Reshaping an antibody against a bacterial HMA domain

The target is an HMA (heavy-metal-associated) domain-containing protein from Pseudomonadota, and the sequence here may be just one domain of it. The site covers the faces of two helices, along with a loop leading from the first helix into a strand.

Target sequence: MQLHIENMTCSGCVRTVTRAIQSVDPGATVNADPEHHTVEVGTSAPRAEIEAALAAAGYPAARETA

Starting antibody Fv: VH: QVQLVQSGAEVKKPGSSVKVSCKASGGMSIYQRTSWVRQAPGQGLEYLGWIAPVADLRKYNEKFKGRVTITADKSTSTAYMELSSLRSEDTAVYYCARLEVEDENEGELRFYWGQGTMVTVSS VL: DVVMTQSPLSLPVTLGQPASISCRSSQSLSPNYEFPHPYWFQQRPGQSPRRLIYKASERASGVPDRFSGSGSGTDFTLKISRVEAEDVGVYYCMQFLSFLLTFGQGTKLEIK

Predicted starting complex, target first:
Amino acid sequence: MQLHIENMTCSGCVRTVTRAIQSVDPGATVNADPEHHTVEVGTSAPRAEIEAALAAAGYPAARETA
Amino acid sequence: QVQLVQSGAEVKKPGSSVKVSCKASGGMSIYQRTSWVRQAPGQGLEYLGWIAPVADLRKYNEKFKGRVTITADKSTSTAYMELSSLRSEDTAVYYCARLEVEDENEGELRFYWGQGTMVTVSS
Amino acid sequence: DVVMTQSPLSLPVTLGQPASISCRSSQSLSPNYEFPHPYWFQQRPGQSPRRLIYKASERASGVPDRFSGSGSGTDFTLKISRVEAEDVGVYYCMQFLSFLLTFGQGTKLEIK
């Protein structure tokens, strides 16, 4: 899944985002791009649970508009 | 090194409840997942559920639906498992287990077990 | 729901001989971050389980090199190249995909 995280702007932010995702799914793959504020997540966890963990860590993902 | 220390053995009557605690010596992060597992005498490991404090996410084995409650208190670095409506079949050693993902290491996933808590349900 | 099925459930072995324990999952344990599944645990009599193998094939600290894990997809194997007396116990495979921790039934290893 691909997520947009507006406030993920630095390497420290990427580390926190990665830890939050992996607290839900320890086997998740996380490829972050802080330049474009995007992260690609390989997981079998529901998107809603990943989003909840990110919001709780202070890095909410943008809502899907469609 | 993280140590998980569980509360002491308990003897309970059928129909009552038990609450087992699991305290982490190194503290508790919102990023750490705590699982609860039990083992009846002479039997295999049986999963009860887990909690991820980061979003208060909880999952339970459907076999125990309605009887198990798992909570965590970050201020005391303690997780709890409560099992209600106890039956003699609930006699077991109850383990907490914690998964840690080291952000400073080669991505090693560390899985720690508590020492176990014997719960005996006798009539 | 991922079901983990072990075979054999009882494994009597002569000292110094190899042993092999099979674990099959009801769903593919897809690659993820470094192929983290399954984990293998050893439980000696009267003790808590201890980690042997993580990420399908990585030995935990202090685990002898006679233990090895292999497999992919739905079929996984724990091998002991030469069984020693200290290897007596019950061996479990486990998966922890995002929702559920599930264990195989256990394989009891005994010395003949």

Every structure and outcome here is computed rather than measured, with effects judged by comparing predicted interfaces. Numbering runs sequentially along each chain. Antibody residues carry a VH or VL label, and unlabelled residues belong to the target. Each mutant is built on the best design so far, the incumbent.

At the start, VH Tyr31, VH Val54 and VH Ala55 lie against the helices, while VH Leu99, VH Leu109 and VL Phe96 gather around Pro26 in the target's loop.

The first mutant has histidine in place of VH Lys59, which forms a salt bridge with Glu49, and leucine in place of VH Val101, which rests on Gln22. Should these swaps be made, recognition of the target is predicted to deteriorate. No reliable pose emerges. Histidine, shorter and mostly uncharged, is probably a poor partner for Glu49, but the larger leucine could also be responsible.

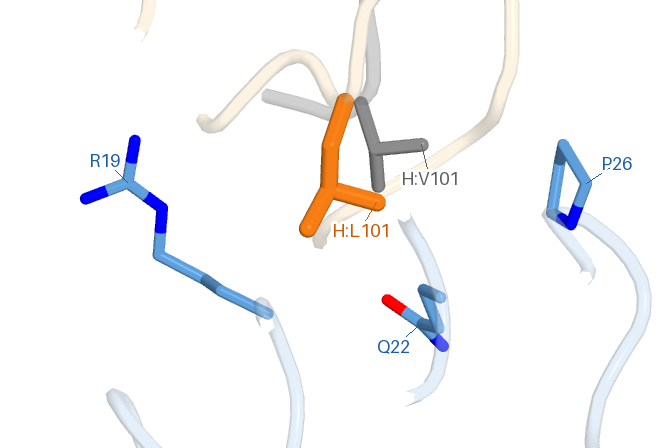
Leucine in place of VH Val101, overlaid on the earlier pose near Arg19, Gln22 and Pro26, with the old side chain gray, the new one orange and target residues blue. These views use one predicted model apiece and draw its polar contacts as dashes; the discussion ignores those that don't recur across predictions.

Next comes phenylalanine in place of VH Tyr31, which touches Arg19, Ala20 and Ala57, and leucine in place of VH Val54, which touches Ala53. This binder is expected to bind more avidly than the incumbent, and both swaps are kept. VH Phe31 stays against Arg19 and Ala20, while VH Leu54 spreads across Ala20, Ala53, Ala56 and Ala57. Alanines make a low, nonpolar surface, which plausibly suits a longer aliphatic chain and a ring without a hydroxyl.

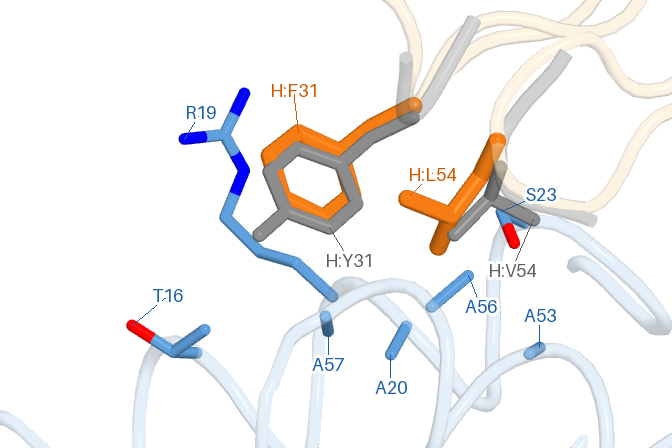
Phenylalanine in place of VH Tyr31 and leucine in place of VH Val54, near Arg19, Ala20, Ala53, Ala56 and Ala57.

Another mutant puts phenylalanine in place of VH Ala52, which grazes Ser23, and tyrosine in place of VL Phe99, which lies on Ala45 and Pro46. It adds serine for VH Glu102 and aspartate for VH Gly107, neither in lasting contact. Predicted affinity increases, making this the incumbent.

VH Phe52 now covers Ser23, Val24 and Ala53, VL Tyr99 adds Asp25 and Ser44, and VH Val101 gains a backbone hydrogen bond to Arg19, although VH Leu54 leaves Ala20 and Ala53. The rings may fill spare room, but no single swap can take the credit.

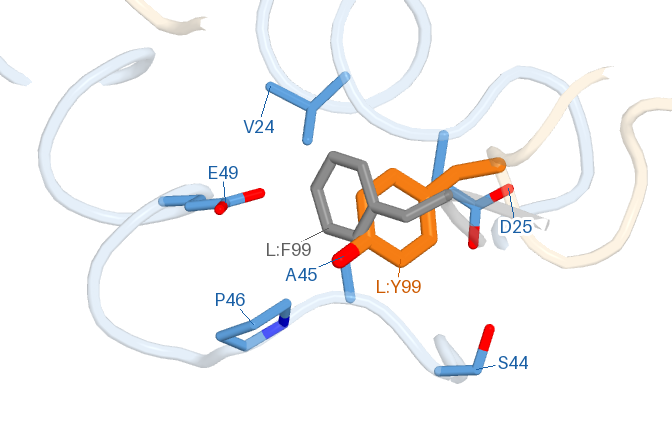
Tyrosine in place of VL Phe99, near Asp25, Ser44, Ala45 and Pro46.

Now serine goes in place of VL Tyr33, which lies over Gly27 and Thr29, and arginine in place of VL Phe96, which sits on Pro26. With these swaps, modelled recognition deteriorates. The serine loses touch, and the arginine only brushes Pro26 and Gly27. Flat rings probably cover this proline-glycine loop better than polar side chains do.

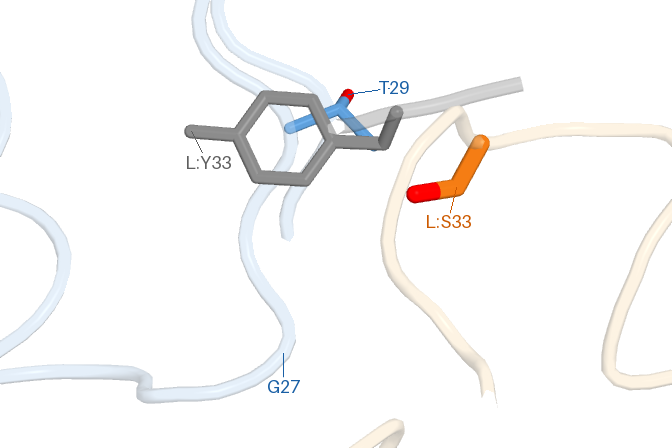
Serine in place of VL Tyr33, near Gly27 and Thr29, with the old binder overlaid on the new pose.

The following mutant has valine in place of VH Leu109, another neighbour of Pro26, and lysine in place of VL Tyr33, over Gly27 and Thr29. It is predicted to bind less avidly than the incumbent. Valine hardly reaches the proline and lysine finds no stable partner. Thinner packing around the loop is the likely cost, even though VL Asn32 picks up Thr29.

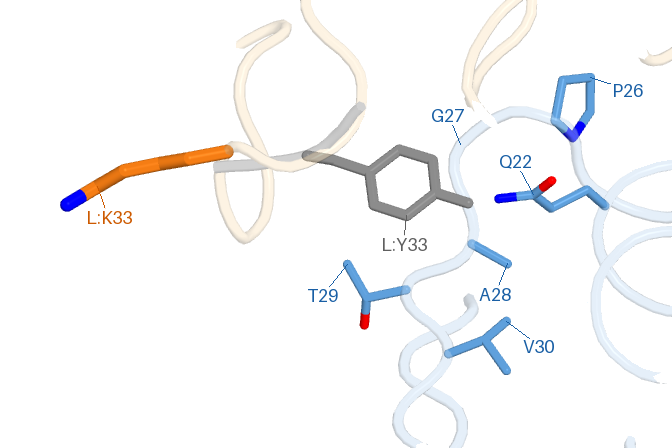
Lysine in place of VL Tyr33, near Pro26, Gly27 and Thr29.

Leucine then goes in place of VH Phe31, which by now touches Thr16, Arg19, Ala20 and Ala57, and valine in place of VH Ala55, on Ala53. Tryptophan also replaces VH Ser102, which grazes Arg19, and alanine replaces VH Leu109, on Pro26. Computed affinity decreases sharply. There is no dependable pose to explain why, though trimming some contact residues while enlarging others could spoil the fit.

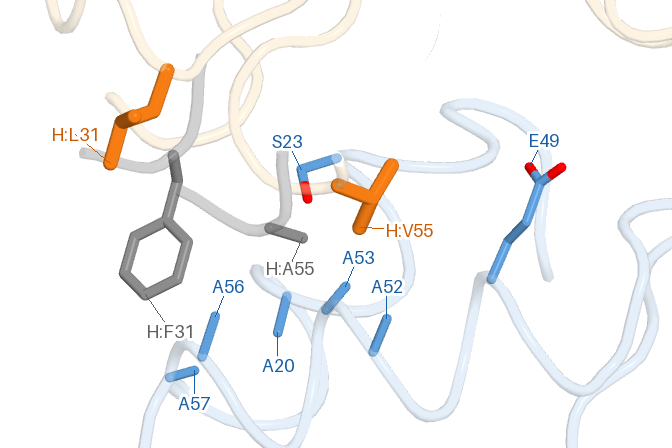
Valine in place of VH Ala55 and leucine in place of VH Phe31, near Ala20, Ala53 and Ala57.

Consider tryptophan in place of VH Arg33, which hydrogen-bonds to the backbone of Val24, with glutamine in place of VL Leu97, which skims Asp25, Gly27 and Ser44. Should both be made, recognition is expected to deteriorate badly. The antibody cannot be placed with confidence. A rigid indole may crowd the target's backbone, although the glutamine's part is unknown.

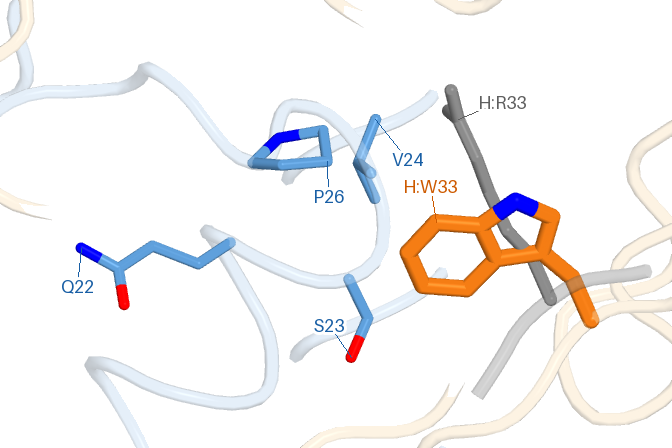
Tryptophan in place of VH Arg33, near Ser23, Val24 and Pro26.

The next mutant has glutamine in place of VH Val101, which touches Arg19, Gln22 and Ser23, and tryptophan in place of VH Ser102, at the edge of Arg19. By prediction, it binds less avidly than the incumbent. Tryptophan does settle against Arg19, but the glutamine loses valine's packing and backbone hydrogen bond, and a salt bridge from VH Asp103 to Arg19 disappears. The new contact apparently cannot repay those losses.

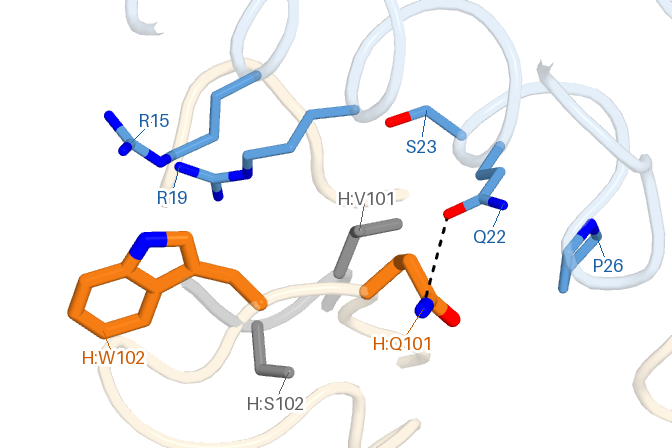
Glutamine in place of VH Val101 and tryptophan in place of VH Ser102, near Arg19, Gln22 and Ser23.

Glutamine in place of VH Val101 returns, with glutamate in place of VH Leu54, which lies on Ala56 and Ala57. Methionines replace VL Tyr33, on Gly27 and Thr29, and VL Phe96, on Pro26. This mutant's predicted affinity drops steeply. Its pose is uncertain, but a charge facing alanines and the removal of rings from the loop are both plausible penalties.

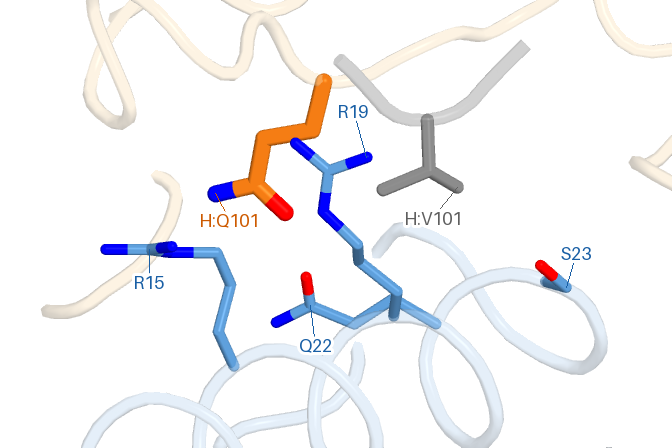
Glutamine in place of VH Val101, with Arg15, Arg19, Gln22 and Ser23.

Next, serine goes in place of VH Arg33, the hydrogen-bond partner of Val24, and aspartate in place of VH Asn105, which has no regular contact. With these swaps, predicted recognition improves, and both are carried forward.

Neither new residue holds the target steadily. Elsewhere, VH Glu100 forms a salt bridge with Arg19 as VH Asp103 gives one up, VL Tyr99 hydrogen-bonds to the backbone of Gln22, and VH Leu57 meets Val24. VH Phe52 leaves Ala53, and VH Leu99 leaves Pro26. Removing a long side chain may let the surfaces resettle, and a more negative antibody may suit the arginine-bearing helix.

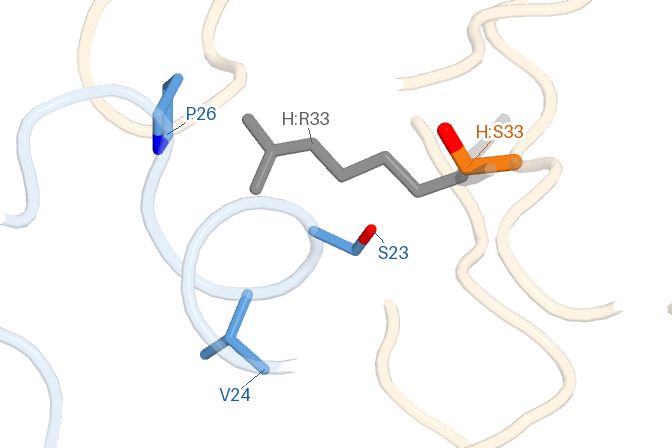
Serine in place of VH Arg33, near Ser23, Val24 and Pro26.

Tryptophan now goes in place of VH Asp103, which has a backbone hydrogen bond to Arg15 and leans on Arg19. Leucine goes in place of VL Tyr99, which runs along Gln22 to Pro26. This binder is expected to bind far less avidly than the incumbent. Tryptophan lies against both arginines, but leucine keeps only Val24 and Pro26. Both positions lose their hydrogen bonds, the VH Glu100 salt bridge breaks and VL Phe96 leaves Pro26, suggesting that nonpolar bulk substitutes poorly for this polar network.

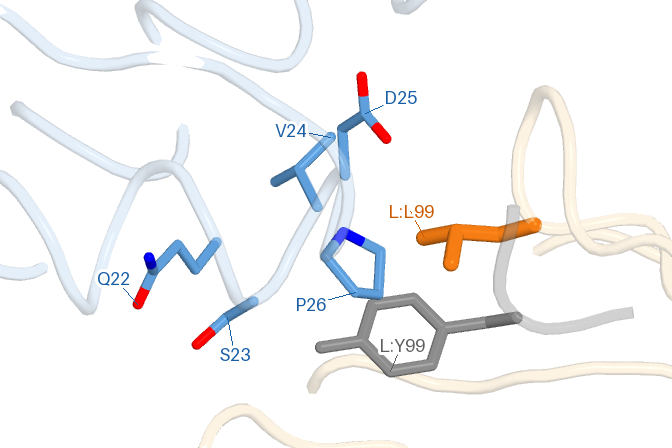
Leucine in place of VL Tyr99, beside Gln22 through Pro26.

Another mutant has phenylalanine in place of VH Leu57, on Val24 and Glu49, and aspartate in place of VH Ser102, grazing Arg19. Leucines replace VL Phe35, on Gln22 and Pro26, and VL Phe96, also on Pro26. Modelled affinity decreases greatly, and no trustworthy pose remains. Proline stacks well against aromatic faces, so losing both rings is one reasonable suspect.

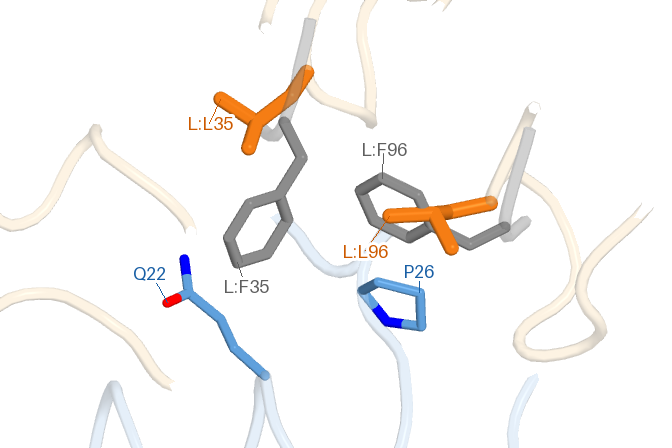
Leucines in place of VL Phe35 and VL Phe96, overlaid on the earlier pose near Gln22 and Pro26.

Now phenylalanine goes in place of VH Ser29, which hydrogen-bonds to Arg19, and arginine in place of VH Phe31, which spans both helices. Tyrosine replaces VH Leu54, on Ala56 and Ala57, and histidine replaces VL Tyr99, along Gln22 to Pro26. Should these swaps be made, recognition is predicted to deteriorate severely. The new contacts cannot be resolved, though a positive charge beside Arg19 is probably unwelcome.

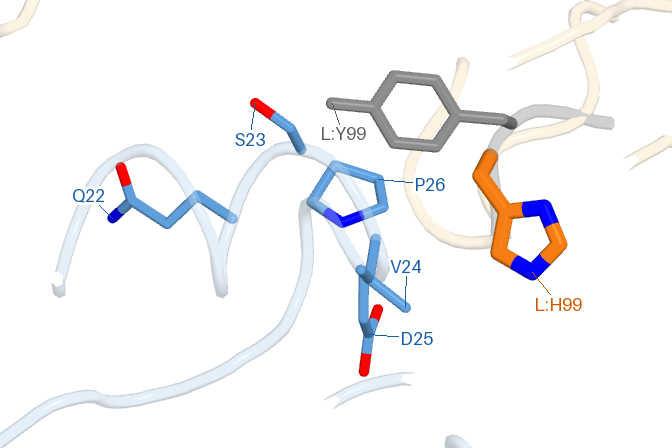
Histidine in place of VL Tyr99, overlaid on the earlier pose beside Gln22 through Pro26.

Then comes aspartate in place of VH Glu104, which just reaches Arg15, and asparagine in place of VL His37, which has no persistent contact. This binder is expected to bind about as avidly as the incumbent, which stays. Neither new residue engages the target, and VL Tyr99 slips off Asp25. Both positions seem peripheral.

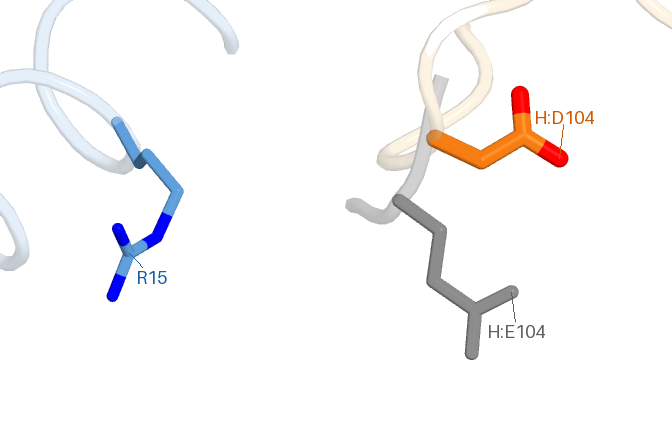
Aspartate in place of VH Glu104, near Arg15.

A further mutant has aspartate in place of VH Ser29 and tyrosine in place of VH Val101, both hydrogen-bonded to Arg19. Glutamine replaces VH Ser102, which brushes that arginine, and valine replaces VH Glu106, on Thr18. Predicted affinity falls a long way. The tyrosine hydrogen-bonds to Gln22 and the valine grazes it, but none of the new residues holds Arg19. The VH Glu100 salt bridge and VL Tyr99 hydrogen bond also vanish. Releasing Arg19 likely outweighs the gains.

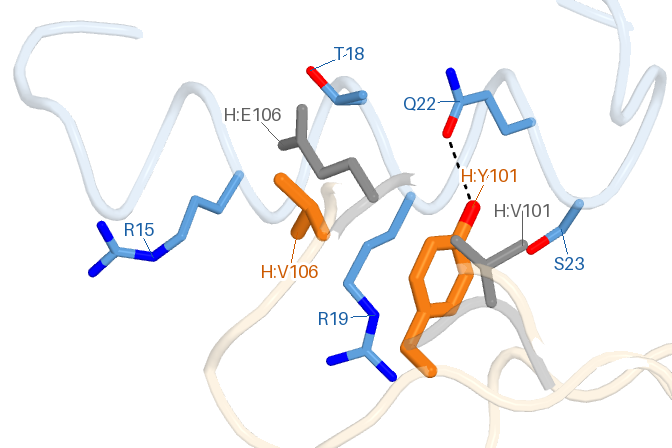
Tyrosine in place of VH Val101 and valine in place of VH Glu106, near Thr18, Arg19 and Gln22.

The best design overall carries Phe31, Ser33, Phe52, Leu54, Ser102, Asp105 and Asp107 in VH, and Tyr99 in VL. It is predicted to bind far better than the starting antibody, with a confidently modelled interface.

Its sequence: VH: QVQLVQSGAEVKKPGSSVKVSCKASGGMSIFQSTSWVRQAPGQGLEYLGWIFPLADLRKYNEKFKGRVTITADKSTSTAYMELSSLRSEDTAVYYCARLEVSDEDEDELRFYWGQGTMVTVSS VL: DVVMTQSPLSLPVTLGQPASISCRSSQSLSPNYEFPHPYWFQQRPGQSPRRLIYKASERASGVPDRFSGSGSGTDFTLKISRVEAEDVGVYYCMQFLSYLLTFGQGTKLEIK

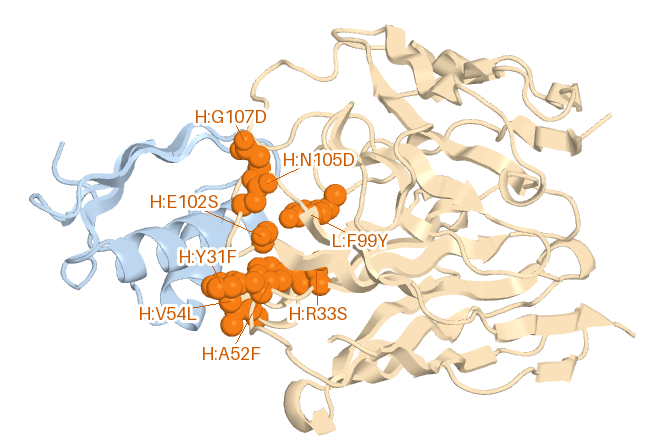
The whole final complex, with the target pale blue, the antibody pale orange and side chains that differ from the start as orange spheres.

Because the swaps come in groups, preferences at single positions remain inferences. On the helices, the predictions favor nonpolar cover: phenylalanine at VH 31 and leucine at VH 54 over the alanines, with VH Phe52 and VH Leu57 at Val24. Around Pro26 they favor aromatic rings at VL 35, VL 96 and VL 99, where tyrosine can also hydrogen-bond to the backbone of Gln22. Arg19 is best served by a small polar side chain at VH 29, an acid at VH 100 and a compact valine at VH 101, with VH Asp103 alongside.

The predictions also favor keeping VH 33 small. They argue against putting charges on the alanine patch, stripping rings or shortening side chains around the proline loop, and adding bulk at the expense of the bonds to Arg19.